# Shaping a minibinder's interface with ribosomal protein uL23

The target is the large ribosomal subunit protein uL23.

Target sequence: MPSFDPRDLADLVRRPIVTEKATILMEQNKYTFEVIPKASKPEIKAAIEDLFQVKVVKVNTNLPPRKKRRVGKFIGYKPQYKRAIVTVAPGDEDKIRQVLFPEV

Starting minibinder: NKLEKEIKRLEKLLKELEKETNRLDAEYYRAKARRRGGGASYERARQLRRQIVRVWILQMIVAYLLVKVKKALKKEKAKKKKKKKHQ

Folding the sequences together gives this model.
């Protein structure tokens, strides 16, 4: 099970990523979140299912490249937050979609 | 231009929602830090987390609308450029 404080698994999710590229993915039922780097795919799945009350069928993760520090001599080794692209189960997309795409 | 005004409105709204999540986050971690073995502090922190999620959903809605309006403006500008080329 997760190595996080069991009182709040949801804390591994930091914020949604709402860049243009990430926002366009929502049309494909894919939602992008910033998560802590040590979060595993099963933990991310459980956290999103708890937070949004949807079923997750797939989690893709990526740890983006560290930000370059201006070609400086020393590059800080602070890990970037992990990106998680979460695919929501067909049928459950209506729960998020109705909030995201209000009907006319 | 109408579309340009709408973009500015949506960008301002998105920034305000980001500020709201920052405020709620601070309250959330303060509520967690104050806990003394559970009870009311845990319940307040959980309620704050639910509020944060609602604001996250609003952020995603506003971001999507912003993408849509920016696409519409791009189309409008492309039509004006084609008309100028023809003249």

The structures and binding outcomes here are all computational predictions, and none has been measured experimentally.

## The middle of helix 2 and the adjoining helix 1

The first candidate, Y28->H + Y42->W + I57->W + Q59->F, scored below the starting design, which remained the current lead. On binder helix 1, H28 lost the tyrosine's hydrogen bond to target D11, and binder Y29 lost its bond to target R14. On helix 2, W42 and F59 gained packing against target R7 and V18, while W57 kept target F52 but traded V99 for I96. The added aromatic bulk apparently did not repay the lost polar contacts.

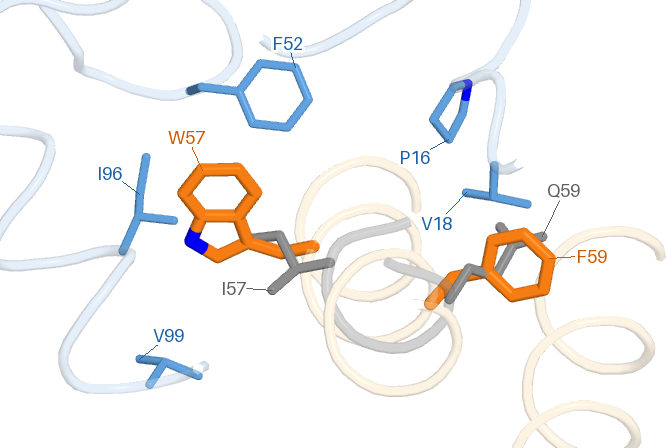
I57->W and Q59->F near target V18, F52, I96 and V99, with old side chains in gray, new ones in orange and target residues in blue. In every panel, a dashed line is a polar contact in that particular model; the text goes by what most predictions agree on, which may be fewer bonds.

K2->E + W56->M was predicted to diminish binding sharply. Binder position 2 made no lasting contact with either side chain. W56, however, had spread its broad ring across target V13, R14, R15 and P16, and the slimmer methionine reached only the latter two. Binder Y29 also let go of target R14, and binder R49 of target L51. The smaller footprint at 56 was the likelier cause.

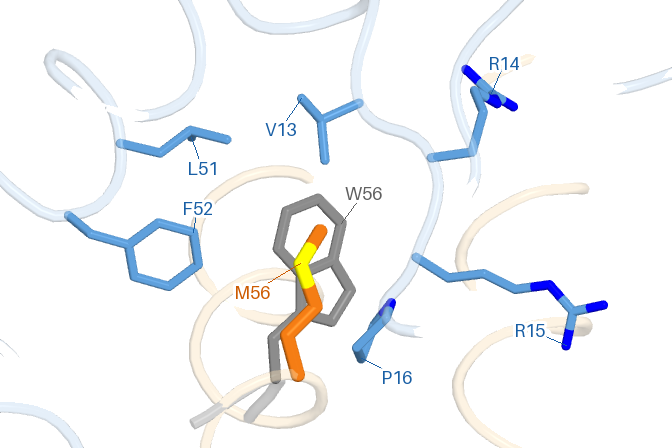
W56->M beside target V13, R14, R15 and P16.

R36->K + W56->M + I61->G + K71->R also scored below the current lead. M56 touched target F52 but again missed V13 and R14, and G61 gave up most of the packing on target L100. Binder position 36 stayed out of contact. Several gains, including salt bridges from binder R71 to target E27 and from binder D25 to target R14, seemingly could not offset the thinner packing.

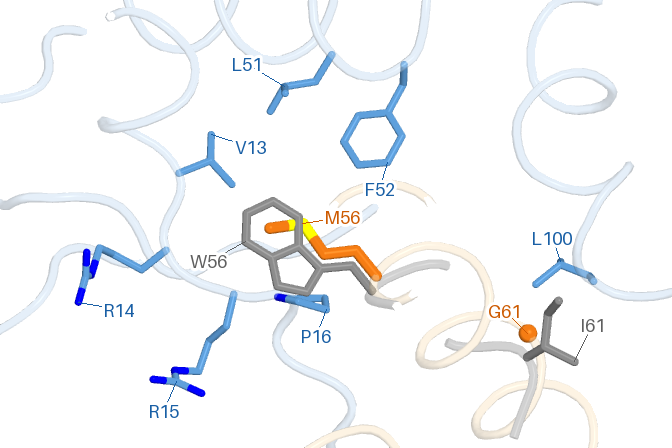
W56->M and I61->G with target V13 through P16, F52 and L100.

R35->A + K71->R was predicted to boost binding, and this candidate became the current lead. R35, on binder helix 1, had pressed against target R7, bringing two positive charges together, and alanine removed that encounter. On helix 2, R71 formed a salt bridge with target E27 where lysine had made no steady contact. Both mutations made electrostatic sense, although their contributions could not be separated.

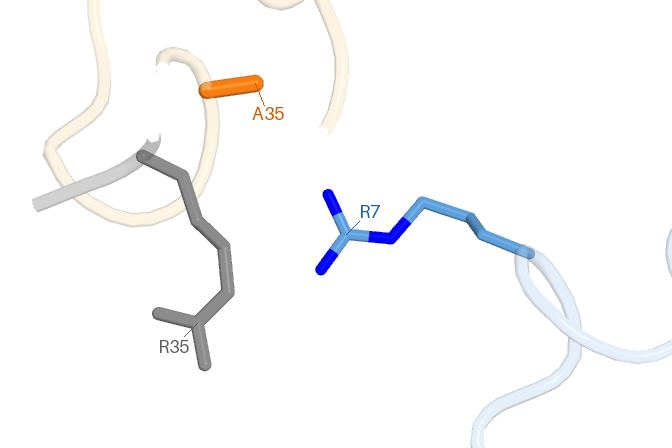
R35->A opposite target R7.

Y28->M + K32->L + I61->F + R71->K scored below the new lead. M28 could not replace the tyrosine's hydrogen bond to target D11, L32 abandoned salt bridges with target D8 and D11, and K71 lost the one with E27. F61 extended its packing from target L100 to P102, but leaving those acidic groups with fewer partners probably cost more.

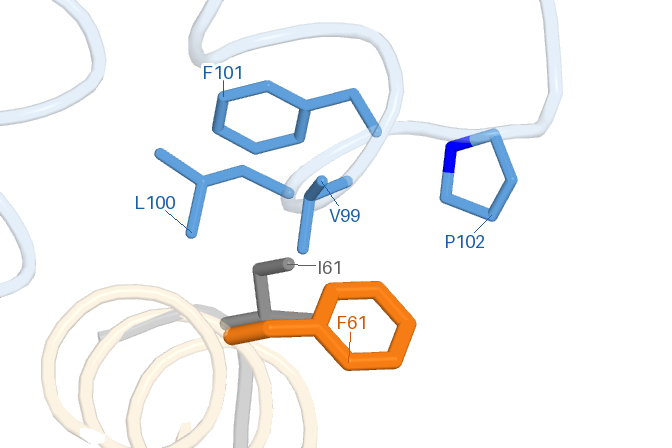
I61->F near target L100, F101 and P102.

## Helix 2 along target residues 16 to 27

The mutations L58->I + M60->Y + L65->Y + V67->T were predicted to diminish binding. Y60 left target F52 but reached V18, Y31 and F33 and hydrogen-bonded to the backbone of target T32. T67 added a hydrogen bond to target T23, I58 lost target L100, and binder position 65 stayed out of contact. The contacts offered no clear explanation, though the losses at target F52 and L100 may have mattered.

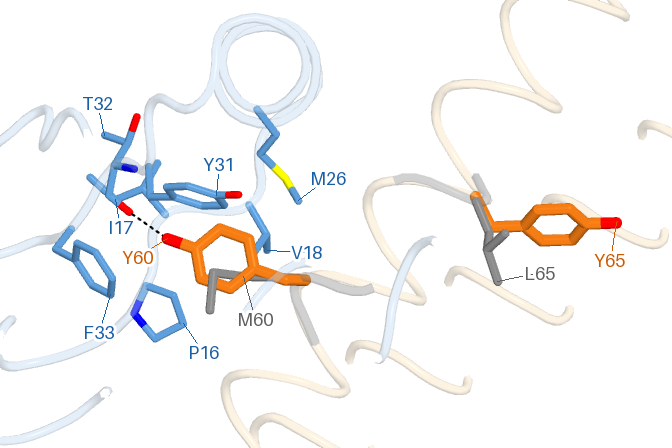
M60->Y and L65->Y, with target P16, V18, M26, Y31, T32 and F33.

With W56->M + A63->G, the candidate scored far below the current lead. M56 held target P16 and F52 but released V13, R14 and R15. A63 had rested its methyl group on target V18, which G63 only grazed, and binder Y64 lost its packing on target E27. Glycine also tends to destabilize helices, which may have compounded the loss of the tryptophan.

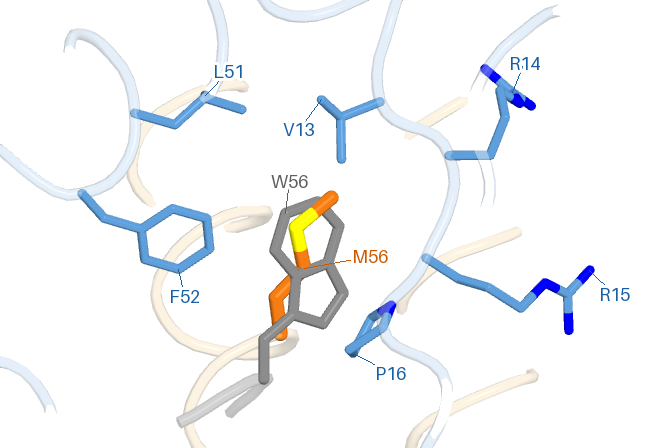
W56->M with target V13, R14, R15, P16 and F52.

A large predicted drop in binding followed Y42->E + A63->P + Y64->L + R71->L. E42 lost the tyrosine's packing on target R7. L64 kept only M26 of the target trio T23, M26 and E27, and L71 could not form a salt bridge with E27. P63 still touched target V18 and added T23, but proline lacks the backbone NH that a helix needs and may have strained helix 2.

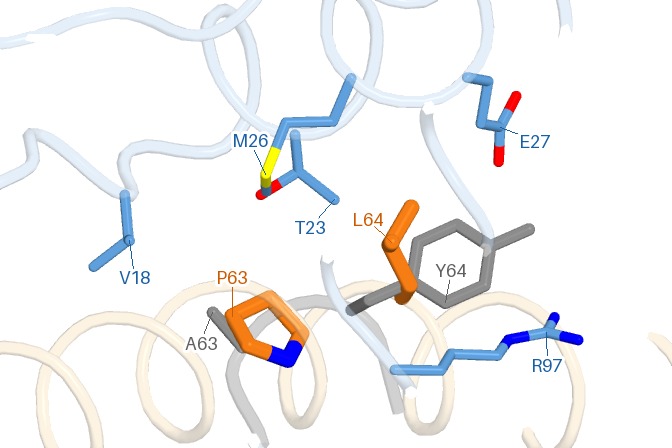
Y64->L and A63->P facing target V18, T23, M26 and E27.

Y29->W + V67->T + K68->Q + K74->R scored above the current lead and replaced it. W29 packed on target D11, which the tyrosine had only brushed. T67, similar in shape to valine, kept the packing on target E20 while its hydroxyl bonded to T23. Q68 hydrogen-bonded to target E27 and R74 formed a salt bridge with E20, where neither lysine had held a steady contact in the previous lead. Binder D25 also paired with target R14. The gain plausibly came from matching polar groups while preserving the central packing, though no single mutation could be credited.

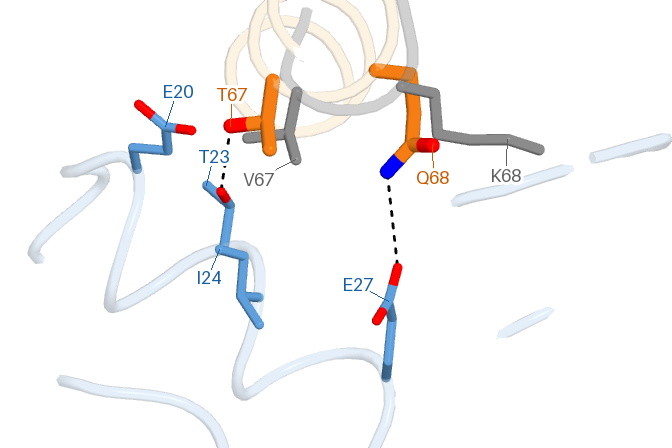
V67->T and K68->Q beside target E20, T23, I24 and E27.

## The target's N-terminal helix, strand and E27 edge

K15->R + R36->K + W56->M + V69->A was predicted to diminish binding relative to the updated lead. Binder positions 15 and 69 made no steady contact before or after. R36 had by now formed a salt bridge with target D8, which lysine did not keep, and M56 touched only target P16. Either loss could have contributed.

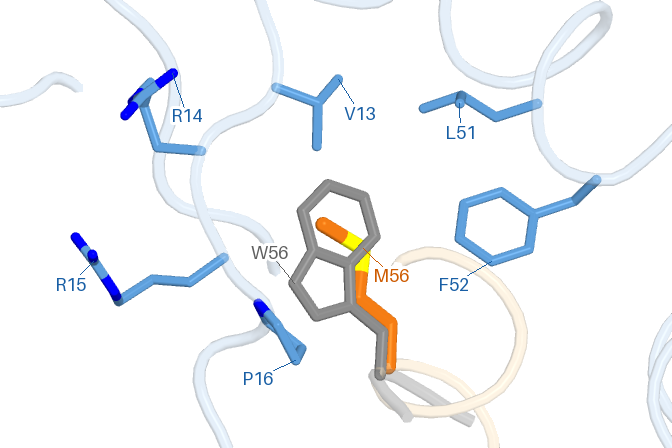
W56->M next to target V13, R14, R15 and P16.

The candidate K32->Q + I61->L + Y64->M + R71->K scored below the current lead. Q32 offered one hydrogen bond to target D11 in place of salt bridges to D8 and D11. M64 touched target M26 but lost the tyrosine's packing on T23 and E27 and its hydrogen bond to E27. K71 retained the salt bridge to E27 without packing on target I24, and L61 shifted to target R97. Both acidic regions ended up less well covered, a plausible reason for the decline.

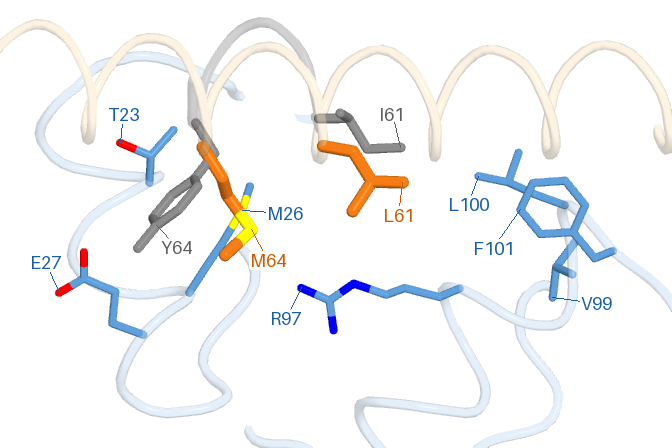
Y64->M and I61->L with target T23, M26, E27, R97 and L100.

Predicted binding also diminished with L14->I + E18->D + R49->V + A63->V. R49 had done two jobs, pairing its charged tip with target D11 and packing against L51, whereas the short, neutral valine touched only target A10. Binder I14 lost target V18, V63 kept it and added T23, and binder position 18 stayed out of contact. Salt bridges from binder D25 and R36 vanished too, so position 49 was only one suspect.

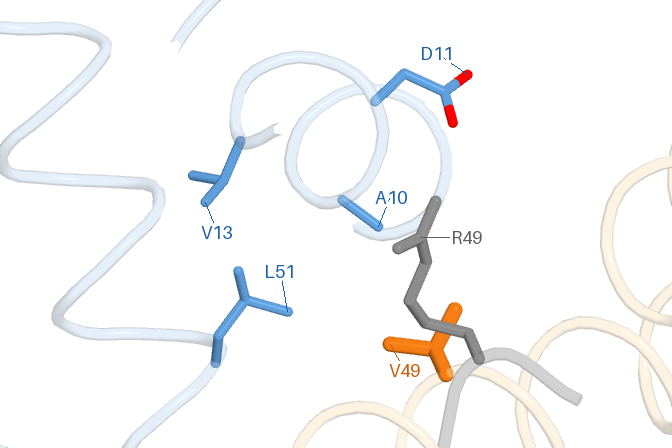
R49->V near target A10, D11 and L51.

L14->A + D25->E + R49->H + M60->L scored below the current lead as well. Like valine, H49 settled on target A10 and left D11 and L51. The branched L60 kept target P16 and M26 but lost F52, which the longer methionine had reached. Binder A14 lost target V18, and E25 dropped the salt bridge to target R14. With binder V53 also leaving target L51, a looser fit around L51 and F52 may have contributed.

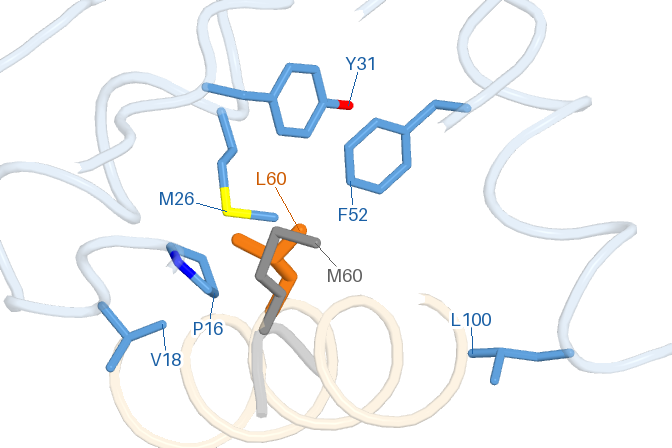
M60->L among target P16, M26 and F52.

## Around target L51 and F52

L14->A + I57->V left predicted binding essentially unchanged, so the current lead was kept. V57 preserved the isoleucine's contacts with target F52, V99 and L100 and added I96, suggesting that either branched side chain suited this hydrophobic patch. Binder A14 again lost target V18, and the salt bridge from binder D25 to target R14 disappeared. Unless the valine compensated, neither contact was worth much.

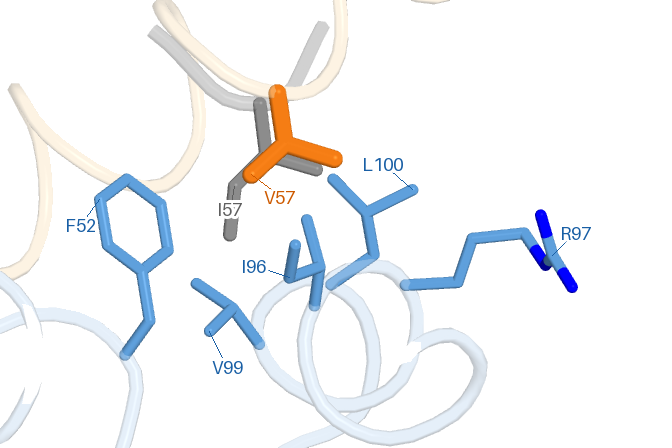
I57->V against target F52, I96, V99 and L100.

The aromatic set L14->Y + R49->Y + Y64->W + R71->F scored below the current lead. Packing largely survived: binder Y14 lay on target V18, Y49 on A10 and L51, W64 on T23 and E27, and F71 on E20 and I24. However, the salt bridges from binder positions 49 and 71 to target D11 and E27 were gone, as was the hydrogen bond from 64 to E27. Covering these acids appeared to be a poor substitute for pairing with them.

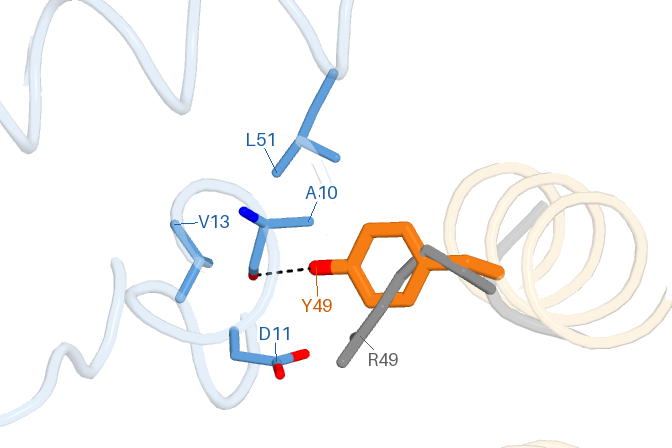
R49->Y beside target A10, D11 and L51.

I57->W + A63->N was predicted to diminish binding greatly. W57 exchanged target V99 for I96, N63 put a polar amide against the nonpolar target V18, and binder T67 lost its hydrogen bond to target T23. These modest contact changes did not fully explain so large a drop. Two larger side chains may have kept helix 2 from seating closely.

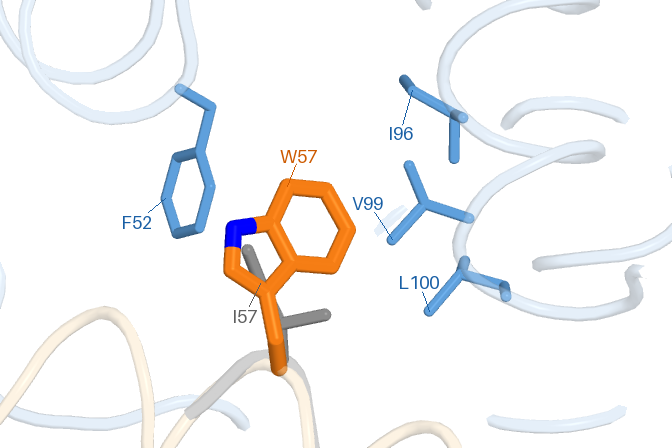
I57->W with target F52, I96, V99 and L100.

D25->K + V53->Y produced a candidate that scored below the current lead. K25 hydrogen-bonded to the backbone of target R14, but it replaced a salt bridge and brought a positive charge near that arginine. Y53 kept target L51 and lost F52, suggesting that the ring fitted less well than the compact valine. Binder R36 also lost its pairing with target D8.

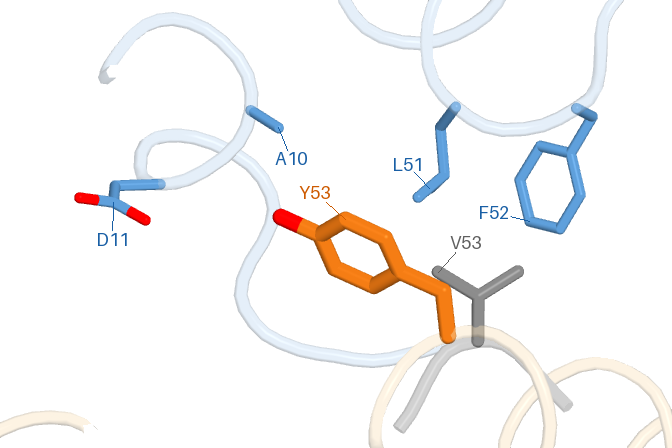
V53->Y near target L51 and F52.

R49->N + M60->E + R71->D + R74->K scored far below the current lead, and its position on the target was too uncertain for new contacts to be read. The mutations removed three arginines that had paired with target D11, E27 and E20. In the lead's arrangement, E60 would bring a charge among the hydrophobic target residues P16, M26 and F52, and D71 would face the like charge of E27. Either could have disrupted the fit.

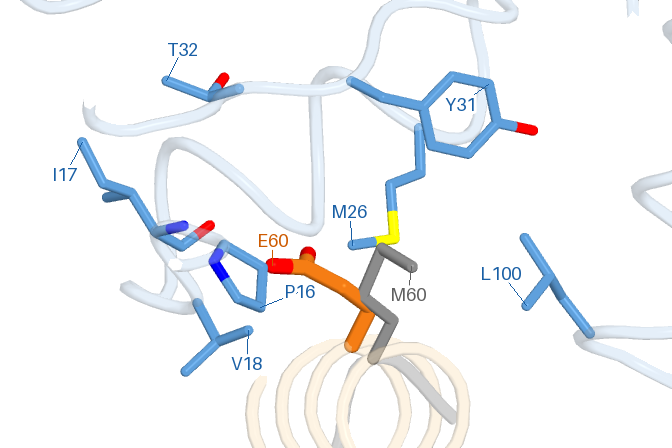
M60->E laid onto the current lead's pose, with target P16, V18, M26 and Y31.

R36->K + R49->M + W56->M + I61->G was predicted to diminish binding. K36 lost the salt bridge to target D8, and M49 kept the packing on target L51 but could not pair with D11. M56 touched target P16 and F52 while missing V13 through R15. Binder position 61 made only glancing contact before and after, so the other three mutations seemed likelier causes.

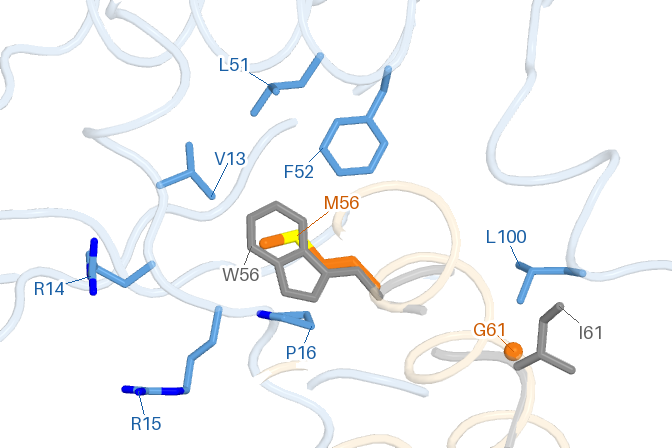
W56->M and I61->G near target V13 through P16, F52 and L100.

## The complete interface

The best design carried R35->A + K71->R together with Y29->W + V67->T + K68->Q + K74->R. It scored above the starting design, and its interface was modeled with confidence.

Final minibinder: NKLEKEIKRLEKLLKELEKETNRLDAEYWRAKARARGGGASYERARQLRRQIVRVWILQMIVAYLLTQVKRALRKEKAKKKKKKKHQ

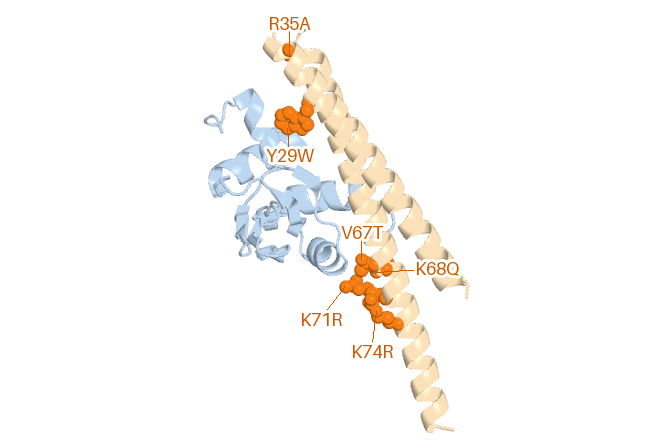
The whole final complex, with the target in pale blue, the binder in pale orange and side chains that differ from the start as orange spheres.

Because mutations came in groups, the preferences at single positions remained inferences. At the center, the predictions favored a broad aromatic at binder 56 to cover target V13 through P16; every candidate with methionine there scored below its lead. Around it, they favored compact hydrophobic side chains at binder 53 and 57 for the target's L51, F52, V99 and L100 patch, a flexible methionine at 60 spanning target P16, M26 and F52, and a small alanine at 63 against target V18.

At the two acidic flanks, the predictions favored positive charges and hydrogen-bond donors. Binder Y28, K32, R36 and R49 paired with target D8 and D11, supported by packing from W29. At the other end, binder Y64, Q68 and R71 engaged target E27, T67 bonded to target T23, and R74 paired with target E20.

The predictions argued against a positive charge at binder 35 beside target R7, acids at 60 or 71, bulky rings at 53 or 57, and glycine, proline or larger side chains at 63. They also disfavored trading salt bridges and hydrogen bonds at the flanks for hydrophobic contact alone.